# Reshaping a nanobody against a peptidoglycan DD-metalloendopeptidase

Our target is a peptidoglycan DD-metalloendopeptidase family protein from Bacteroidota.

Target sequence: MDLSFTQVLVDLASLGRINVLDLSIDPADYLHIDLSRSIAERISYDLSKPDECEAYITSELIRLGRNVACGGYLEERLIYRSQLFVEEGEKVRSIHLGMDFWCKAGTPVYVPVEGVLHGFKDNNDPGNYGPTIILAHSTQDITWYSLYGHLSRGSLKNLEIGQYMPAGSILGKIGTKEENGEYAPHLHFQLIQDLQGMIADYPGVCALKDLEFYQMNCPDPNLLLQI

Starting nanobody, numbered sequentially along its chain: QVQLQESGGGLVQAGGSLRLSCAASGTISSFDYLGWYRQAPGKERELVAGISSDGSTDYADSVKSRFTISRDNAKNTVYLQMNSLKPEDTAVYYCAAFKPFIGGSSYWGQGTQVTVSS

Co-folded model of the target and the binder:
């Protein structure tokens, strides 16, 4: 039987509940929040400013009685307007390739599937990931990767490339806006089949013209998490 | 495990008052947000009033100036004083305690019925 990356993720999810945050959080406590271009244009908050983004998300969590906001896979966002996101030929990379989790700085991030540490780096340019970890996984003879962005700087201490990372162990903590690339505190979680030779970084957004490739290479994290 | 129990609901004529109480089995000062929500038949649950750990309060526009949320940390109790009640205030009222952005558990009471007759 041939297995695809998508099928491997679905199979893993069928074996039990998997997450990157504490499993004790009830799935009903998550709010799938819409931060798309169309919402950003209709609200009074400037989502490109970390404190206003946090205030908007806070108001929605309170309005609906939820603890954790999440979402954003394949969402077009206005907040990717900086020169960091402009490709050669001035195309704007605006489509988000991961799933975000908005939690306070210091919130623990957990290893969802056992793997090994593939790479880590503080990608510290404004608007980039900040502290980043990439894990390598091997499931049913398929190699794949998971990327964890916007972590605290402390999350990178005492790491060794190739170290074993058991499922359910603490990987790191969500960073402050001052260390995470100037975003409201959150985790960027992304699944990647082919890192294309990269070690401690990978595109977290793409231009619309490149979507066909990136959608296949970076499938929906919720295939694994099902929240 | 925190349990929340509402009391004080009932039938009241329009223009009347009720005071809802929400007793917690644990310390309410440990939660970042305490709120009263309501749900009328066929409608979605909505925030009525909330109080943050720093004492700041939120009110739905439809109840502003008529309802007052307060808390008594010593008694582990949250209150909703409802004055000038209208038939549109008829709903099941729920107490909730949660920690936005912290990712801990949220807790909800079973609800208490408030019925305002015209």
């Amino acid at each position: 039987m041939d297995l695809s990356f998508t099928q491997v993720l679905v199979d893993l999810a069928s074996l039990g509940r998997i997450n990157v945050l504490d499993l004790s959080i009830d799935p009903a406590d998550y709010l799938h929040i819409d931060l798309s271009r169309s919402i950003a244009e209709r609200i009074s908050y400037d989502l490109s400013k970390p404190d206003e983004c946090e205030a908007y998300i806070t108001s929605e969590l309170i309005r609906l009685g939820r603890n954790v906001a999440c979402g954003g896979y394949l969402e077009e966002r206005l907040i990717y307007r900086s020169q960091l996101f402009v490709e050669e030929g001035e195309k704007v990379r605006s489509i988000h390739l991961g799933m975000d989790f908005w939690c306070k700085a210091g919130t623990p991030v957990y290893v969802p599937v056992e793997g090994v540490l593939h790479g880590f780096k503080d990608n510290n340019d404004p608007g980039n990931y900040g502290p980043t970890i990439i894990l390598a996984h091997s499931t049913q003879d398929i190699t794949w990767y998971s990327l964890y962005g916007h972590l605290s700087r402390g999350s990178l201490k005492n790491l060794e490339i190739g170290q074993y990372m058991p499922a359910g162990s603490i990987l790191g903590k969500i960073g402050t806006k001052e260390e995470n690339g100037e975003y409201a505190p959150h985790l960027h979680f992304q699944l990647i089949q082919d890192l294309q030779g990269m070690i401690a970084d990978y595109p977290g957004v793409c231009a619309l013209k490149d979507l066909e490739f990136y959608q296949m290479n970076c499938p929906d994290p919720n295939l694994l998490l099902q929240i | 495990q925190v349990q929340l129990q509402e009391s004080g609901g009932g039938l009241v004529q329009a223009g009347g008052s009720l005071r809802l109480s929400c007793a917690a089995s644990g310390t309410i000062s440990s939660f970042d947000y305490l709120g009263w929500y309501r749900q009328a038949p066929g409608k979605e649950r909505e925030l009525v009033a909330g109080i943050s750990s720093d004492g700041s309060t939120d009110y739905a526009d439809s109840v502003k100036s008529r309802f007052t949320i307060s808390r008594d940390n010593a008694k582990n109790t949250v209150y909703l004083q409802m004055n000038s009640l209208k038939p549109e205030d008829t709903a099941v009222y729920y107490c909730a305690a949660f920690k936005p952005f912290i990712g801990g558990s949220s807790y909800w009471g079973q609800g208490t019925q408030v019925t305002v007759s015209s």

Every structure and outcome here is a prediction, with no binding measurement behind it.

## p.Phe98Asp and p.Phe101Ile

We begin in the binder's CDR3 loop, making Phe98 acidic and Phe101 aliphatic. The first ring rests on target Gly65, the second on the target helix at Thr58 and Leu61.

The variant ranks far lower, so we keep the starting design. It cannot be placed reliably on the target. Losing aromatic packing may be responsible, but we cannot separate the mutations.

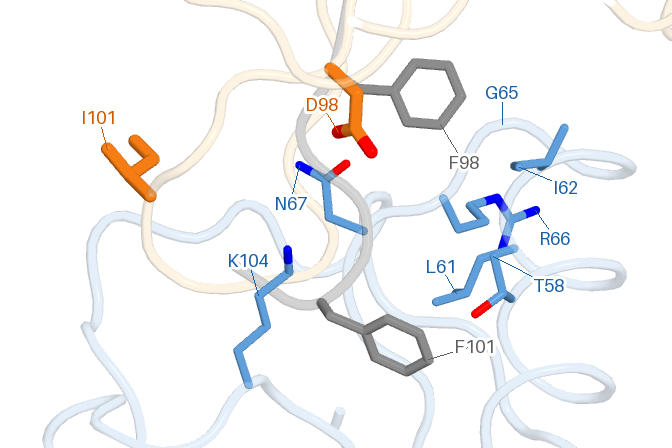
Here p.Phe98Asp and p.Phe101Ile are laid onto the earlier pose near target Thr58, Leu61 and Gly65, with old side chains gray, new ones orange and target residues blue. Throughout, dashed lines are the polar contacts of just the one model drawn; only those that persist from model to model count as bonds in the text.

## p.Asp32Val and p.Lys99Leu

Next, two charged binder residues become hydrophobic. Asp32, in CDR1, grazes target Lys104, while Lys99, in CDR3, has no consistent partner.

The calculation strongly disfavors the pair, and we drop it. No dependable pose emerges, and such sparse original contacts do not explain why.

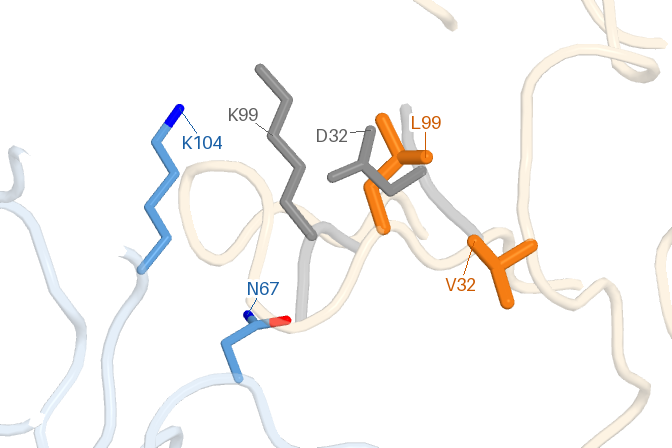
We see p.Asp32Val and p.Lys99Leu with target Asn67 and Lys104.

## p.Gly103Ile

Now we put isoleucine at CDR3 position 103, where glycine only brushes target Ile25 and Val68.

This design ranks far higher and becomes the running best. Ile103 settles against target Asp22, Ile25 and Cys103, probably filling space that glycine leaves empty. Its neighbors adjust: binder Pro100 meets target Thr58 and binder Ser105 hydrogen-bonds to target Asn67, while binder Gly104 and Ser106 lose their bonds to target Asn67 and Asp29, respectively.

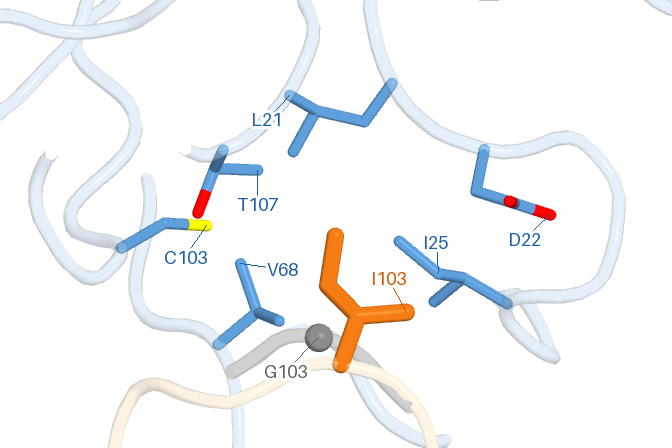
The mutation p.Gly103Ile appears among target Leu21, Asp22, Ile25 and Cys103.

## p.Phe98Tyr and p.Ser105Thr

This step adds a hydroxyl to binder Phe98, which now skims target Gly65, Arg66 and Asn67. It also adds a methyl to binder Ser105, which hydrogen-bonds to that asparagine.

The pair is predicted to be very damaging and is discarded. Tyr98 lies against target Ile62 and bonds to its backbone, while Thr105 hardly reaches Asn67. Either the redirected ring or the lost serine bond could outweigh the new interaction.

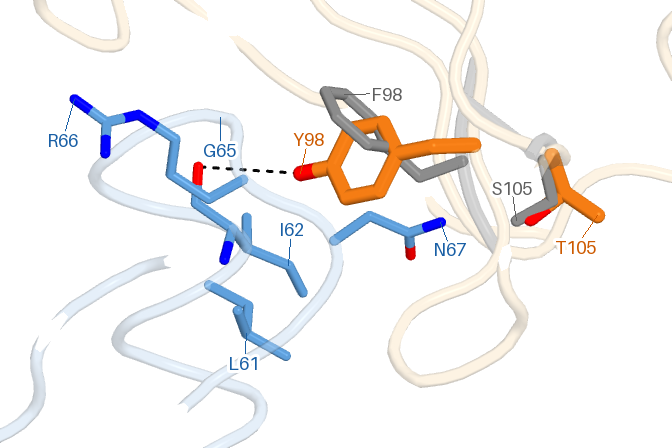
Target Ile62, Gly65 and Asn67 accompany p.Phe98Tyr and p.Ser105Thr.

## p.Phe101Gln and p.Ile102Val

Here binder Phe101 becomes polar and Ile102 becomes shorter. Phe101 now touches target Glu54, Ile57, Thr58, Leu61, Trp102, Cys103 and Lys104, with backbone-to-backbone hydrogen bonds to Asn67 and Lys104. Ile102 leans on that lysine, and its backbone bonds to Asn67.

The calculation favors the pair, giving us a new running best. Gln101 touches fewer residues but preserves the backbone bonds and adds hydrogen bonds to target Thr58 and Asn67. Val102 keeps its predecessor's contacts, and binder Ile103 reaches target Thr107. This comparison alone cannot tell us which mutation helps.

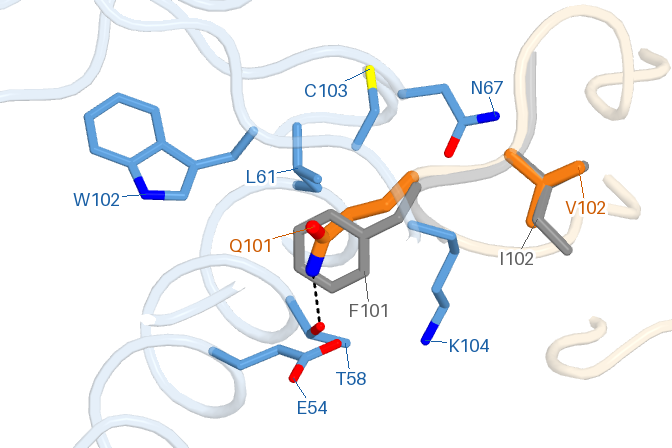
We see p.Phe101Gln and p.Ile102Val beside target Thr58, Leu61, Asn67 and Lys104.

## p.Gln101Phe

Let us keep Val102 and restore phenylalanine in place of binder Gln101, which hydrogen-bonds to target Thr58.

The reversal is predicted to be tolerated, ranking about level, so the running best keeps glutamine. The ring recovers target Glu54, Ile57 and Trp102, apparently trading hydrogen bonding for comparable packing. That points to valine as the source of the previous gain, although its unchanged contacts do not say why.

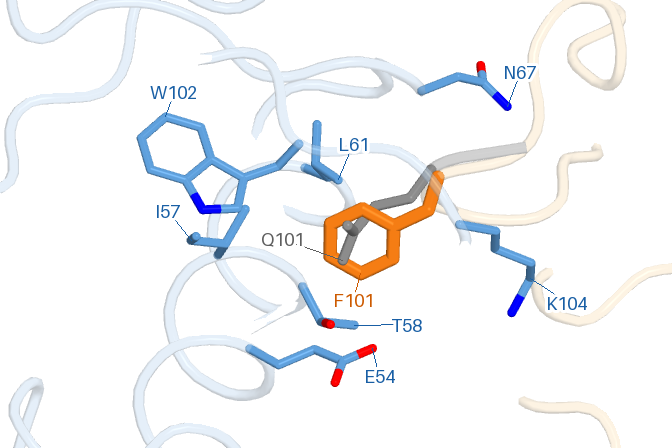
The mutation p.Gln101Phe is shown with target Glu54, Ile57, Thr58 and Trp102.

## p.Pro100Ile

Next door, binder Pro100 sits against Thr58 and Ile62 of the target helix. We replace it with isoleucine.

The design ranks lower, and proline stays. Ile100 touches the same partners, but binder Gln101 loses its bond to target Thr58, its backbone pairing with Asn67 and its packing against Lys104. Binder Ser106 does regain target Asp29, yet the disturbance next to isoleucine seems to cost more.

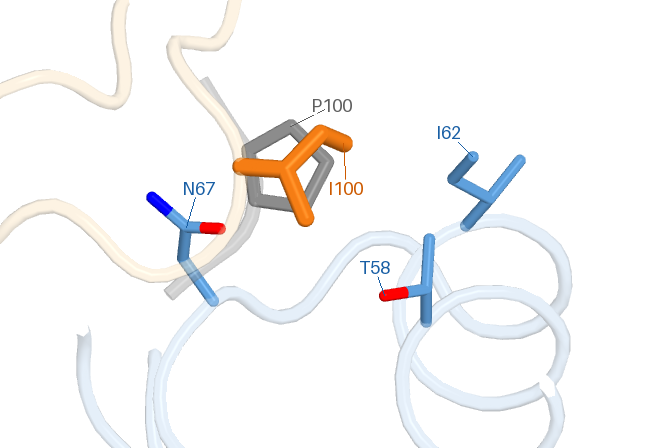
Target Thr58, Ile62 and Asn67 are drawn around p.Pro100Ile.

## p.Ser106Val

Farther along CDR3, Ser106 currently hydrogen-bonds to target Asn67. We try valine.

This variant ranks far lower and is set aside. Without a trustworthy pose, we can only suspect that a branched, nonpolar side chain suits these polar surroundings poorly.

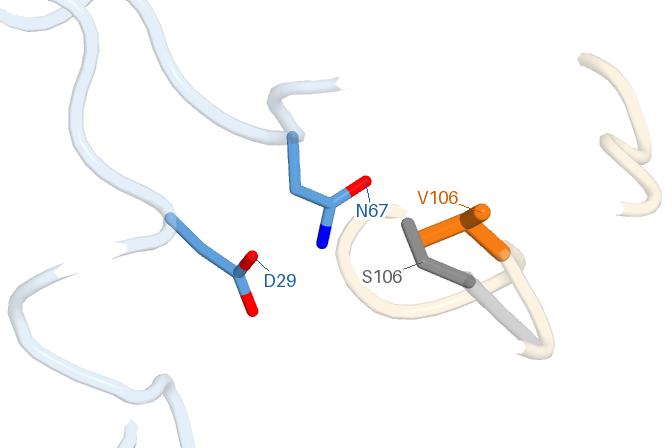
We see p.Ser106Val near target Asp29 and Asn67.

## p.Pro100Ile and p.Gln101Phe

Now we combine two familiar mutations. Binder Pro100 contacts target Thr58 and Ile62, while binder Gln101 bonds to Thr58 and lies against target Leu61, Cys103 and Lys104.

Together they are predicted to be advantageous, and both enter the running best. Ile100 meets target Thr58 and Asn67. Phe101 extends to target Glu54, Ile57 and Trp102 while holding the backbone bonds to Asn67 and Lys104.

Remember that neither mutation helps alone. Perhaps the broadly packed ring holds the loop in place beside isoleucine, whereas glutamine depends on more delicate hydrogen-bond geometry.

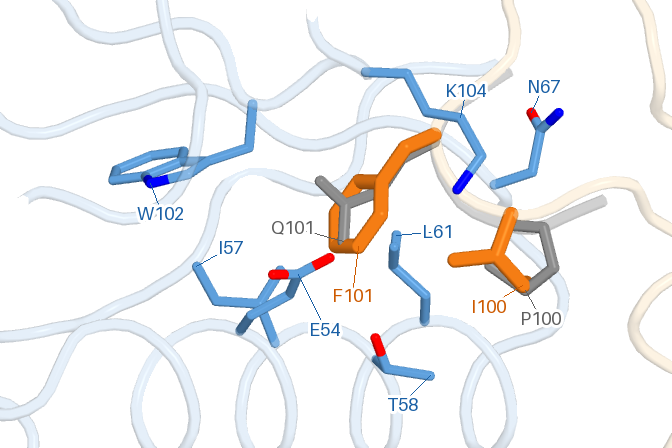
The pair p.Pro100Ile and p.Gln101Phe appears with target Ile57, Thr58, Asn67 and Trp102.

## p.Phe101Met and p.Ser105Tyr

We exchange that ring, lodged between the target helix and Trp102, for methionine. Binder Ser105, whose backbone bonds to target Asn67, becomes tyrosine.

The calculation disfavors this step, so neither mutation stays. Met101 retains much of the packing but loses target Glu54 and the backbone-to-backbone pairing with Asn67, which Tyr105 only grazes. Despite contacts gained elsewhere, a looser hold on Asn67 may explain the drop.

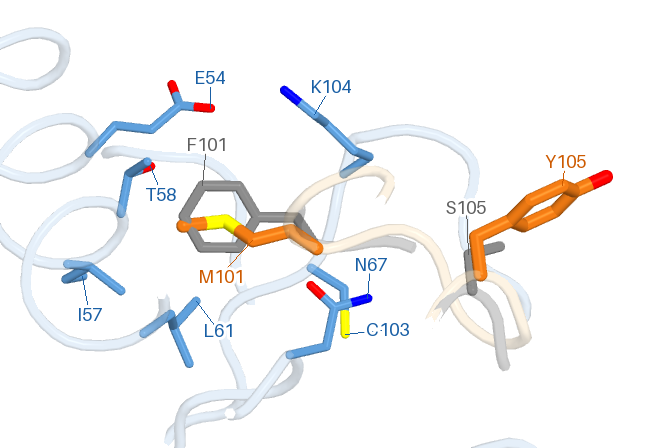
Target Glu54, Leu61 and Asn67 accompany p.Phe101Met and p.Ser105Tyr.

## p.Tyr33Glu and p.Ser106Tyr

In CDR1, Tyr33 rests on target Ile62 and becomes glutamate. Binder Ser106, now lying against target Asn67, becomes tyrosine.

The result ranks lower, leaving the running best unchanged. Glu33 still touches Ile62, and Tyr106 keeps Asn67 while adding a hydrogen bond to target Asp29. A charge against hydrophobic isoleucine is a plausible cost, though this step does not isolate it.

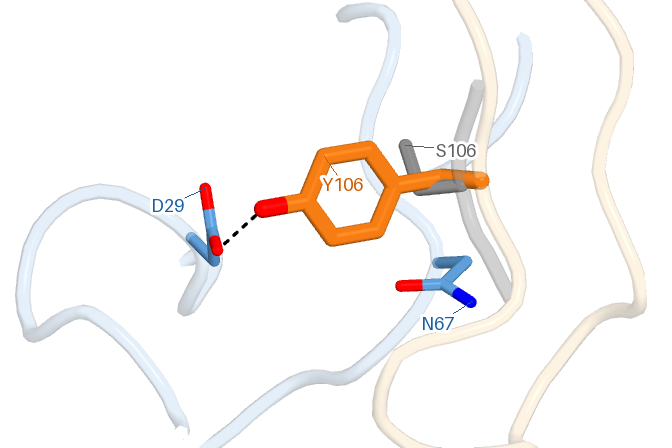
This view shows p.Ser106Tyr with target Asp29 and Asn67.

## p.Phe101Arg and p.Val102Ile

Arginine now replaces binder Phe101, whose partners include target Glu54, Leu61 and Trp102. Binder Val102, touching target Lys104 and bonded to Asn67, returns to isoleucine.

The pair is strongly disfavored, and we leave it behind. The pose shifts: Arg101 scarcely reaches Glu54, Ile102 has no stable partner, and framework Glu44 forms a salt bridge with target Arg66. The largely hydrophobic site probably accommodates arginine poorly, though isoleucine may contribute.

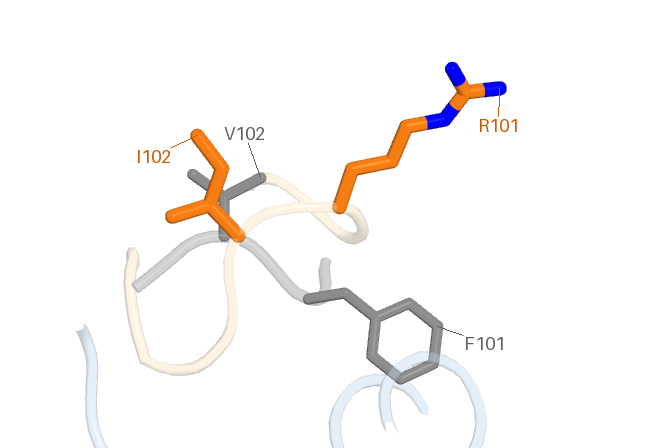
For p.Phe101Arg and p.Val102Ile, the old binder is laid onto the new pose.

## p.Tyr33Leu and p.Phe101Thr

Here we remove two binder rings. Tyr33, against target Ile62, becomes leucine, and Phe101, against target Ile57, Leu61 and Trp102, becomes threonine.

The change is predicted to be severely damaging and is not kept. No convincing complex results. Threonine may be too small for the phenylalanine site, but either mutation could be at fault.

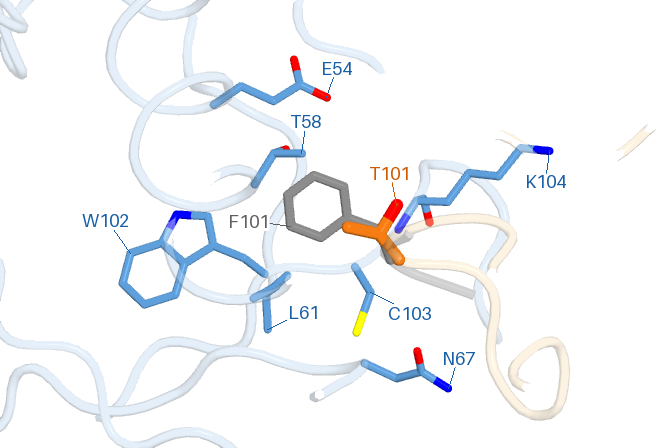
We see p.Phe101Thr among target Glu54, Thr58, Leu61 and Trp102.

## p.Ser105Ala and p.Ser106Arg

Binder Ser105 bonds to target Asn67 through its backbone, and binder Ser106 rests against the same residue. We make them alanine and arginine.

The design ranks about the same, so the running best stands. Ala105 preserves the backbone bond, which needs no hydroxyl. Arg106 forms a salt bridge with target Asp29 and bonds to the backbone of target Gly65, but also approaches target Arg66. Attraction and repulsion may roughly cancel.

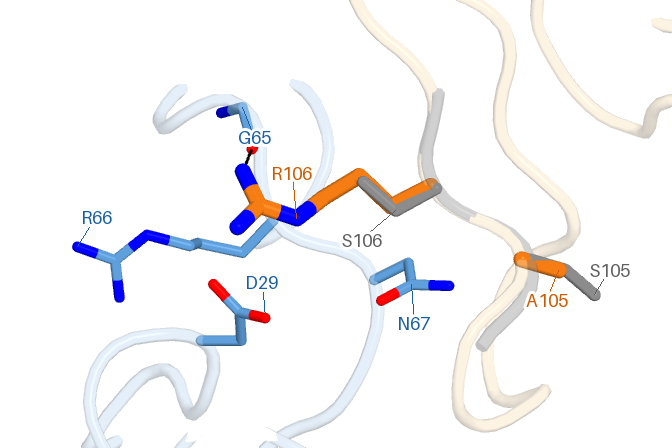
Target Asp29, Gly65, Arg66 and Asn67 surround p.Ser105Ala and p.Ser106Arg.

## The design with p.Pro100Ile, p.Ile102Val and p.Gly103Ile

Our overall best comes from the ninth step. It ranks far higher than the start and has a confidently predicted interface.

Final sequence: QVQLQESGGGLVQAGGSLRLSCAASGTISSFDYLGWYRQAPGKERELVAGISSDGSTDYADSVKSRFTISRDNAKNTVYLQMNSLKPEDTAVYYCAAFKIFVIGSSYWGQGTQVTVSS

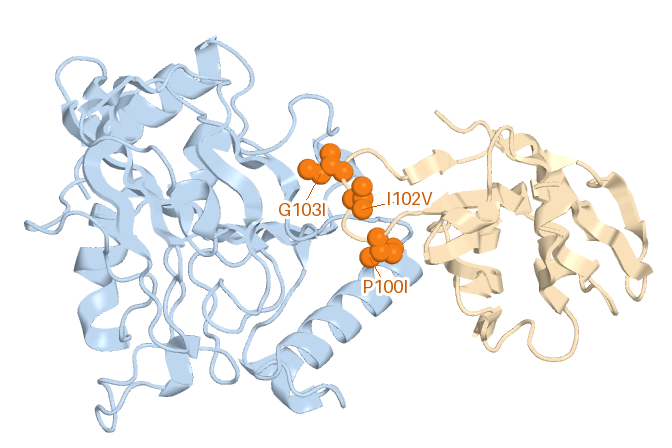
The whole complex shows the target in pale blue and the binder in pale orange, with orange spheres marking p.Pro100Ile, p.Ile102Val and p.Gly103Ile.

So what does this target want? The predictions favor a hydrophobic CDR3 stretch whose backbone hydrogen-bonds to target Asn67 and Lys104. The clearest gain is binder Ile103, nestled against target Leu21, Asp22, Ile25 and Cys103. Valine appears preferable at binder position 102. Position 101 takes glutamine or phenylalanine beside Pro100, but Ile100 is favored only with phenylalanine.

Around this core, binder Tyr33, Tyr37, Phe98 and Trp108 supply aromatic contacts near target Ile62 and Gly65. A small residue seems to suit binder position 105, and serine or arginine fits at 106.

The predictions argue against valine at 106. Less certainly, since these mutations come in pairs, they discourage replacing binder Tyr33 or Phe98, making Asp32 and Lys99 hydrophobic, or putting isoleucine, methionine, arginine or threonine at 101. Throughout, they favor preserving the loop's packing and backbone bonds over adding an isolated hydrogen bond or salt bridge.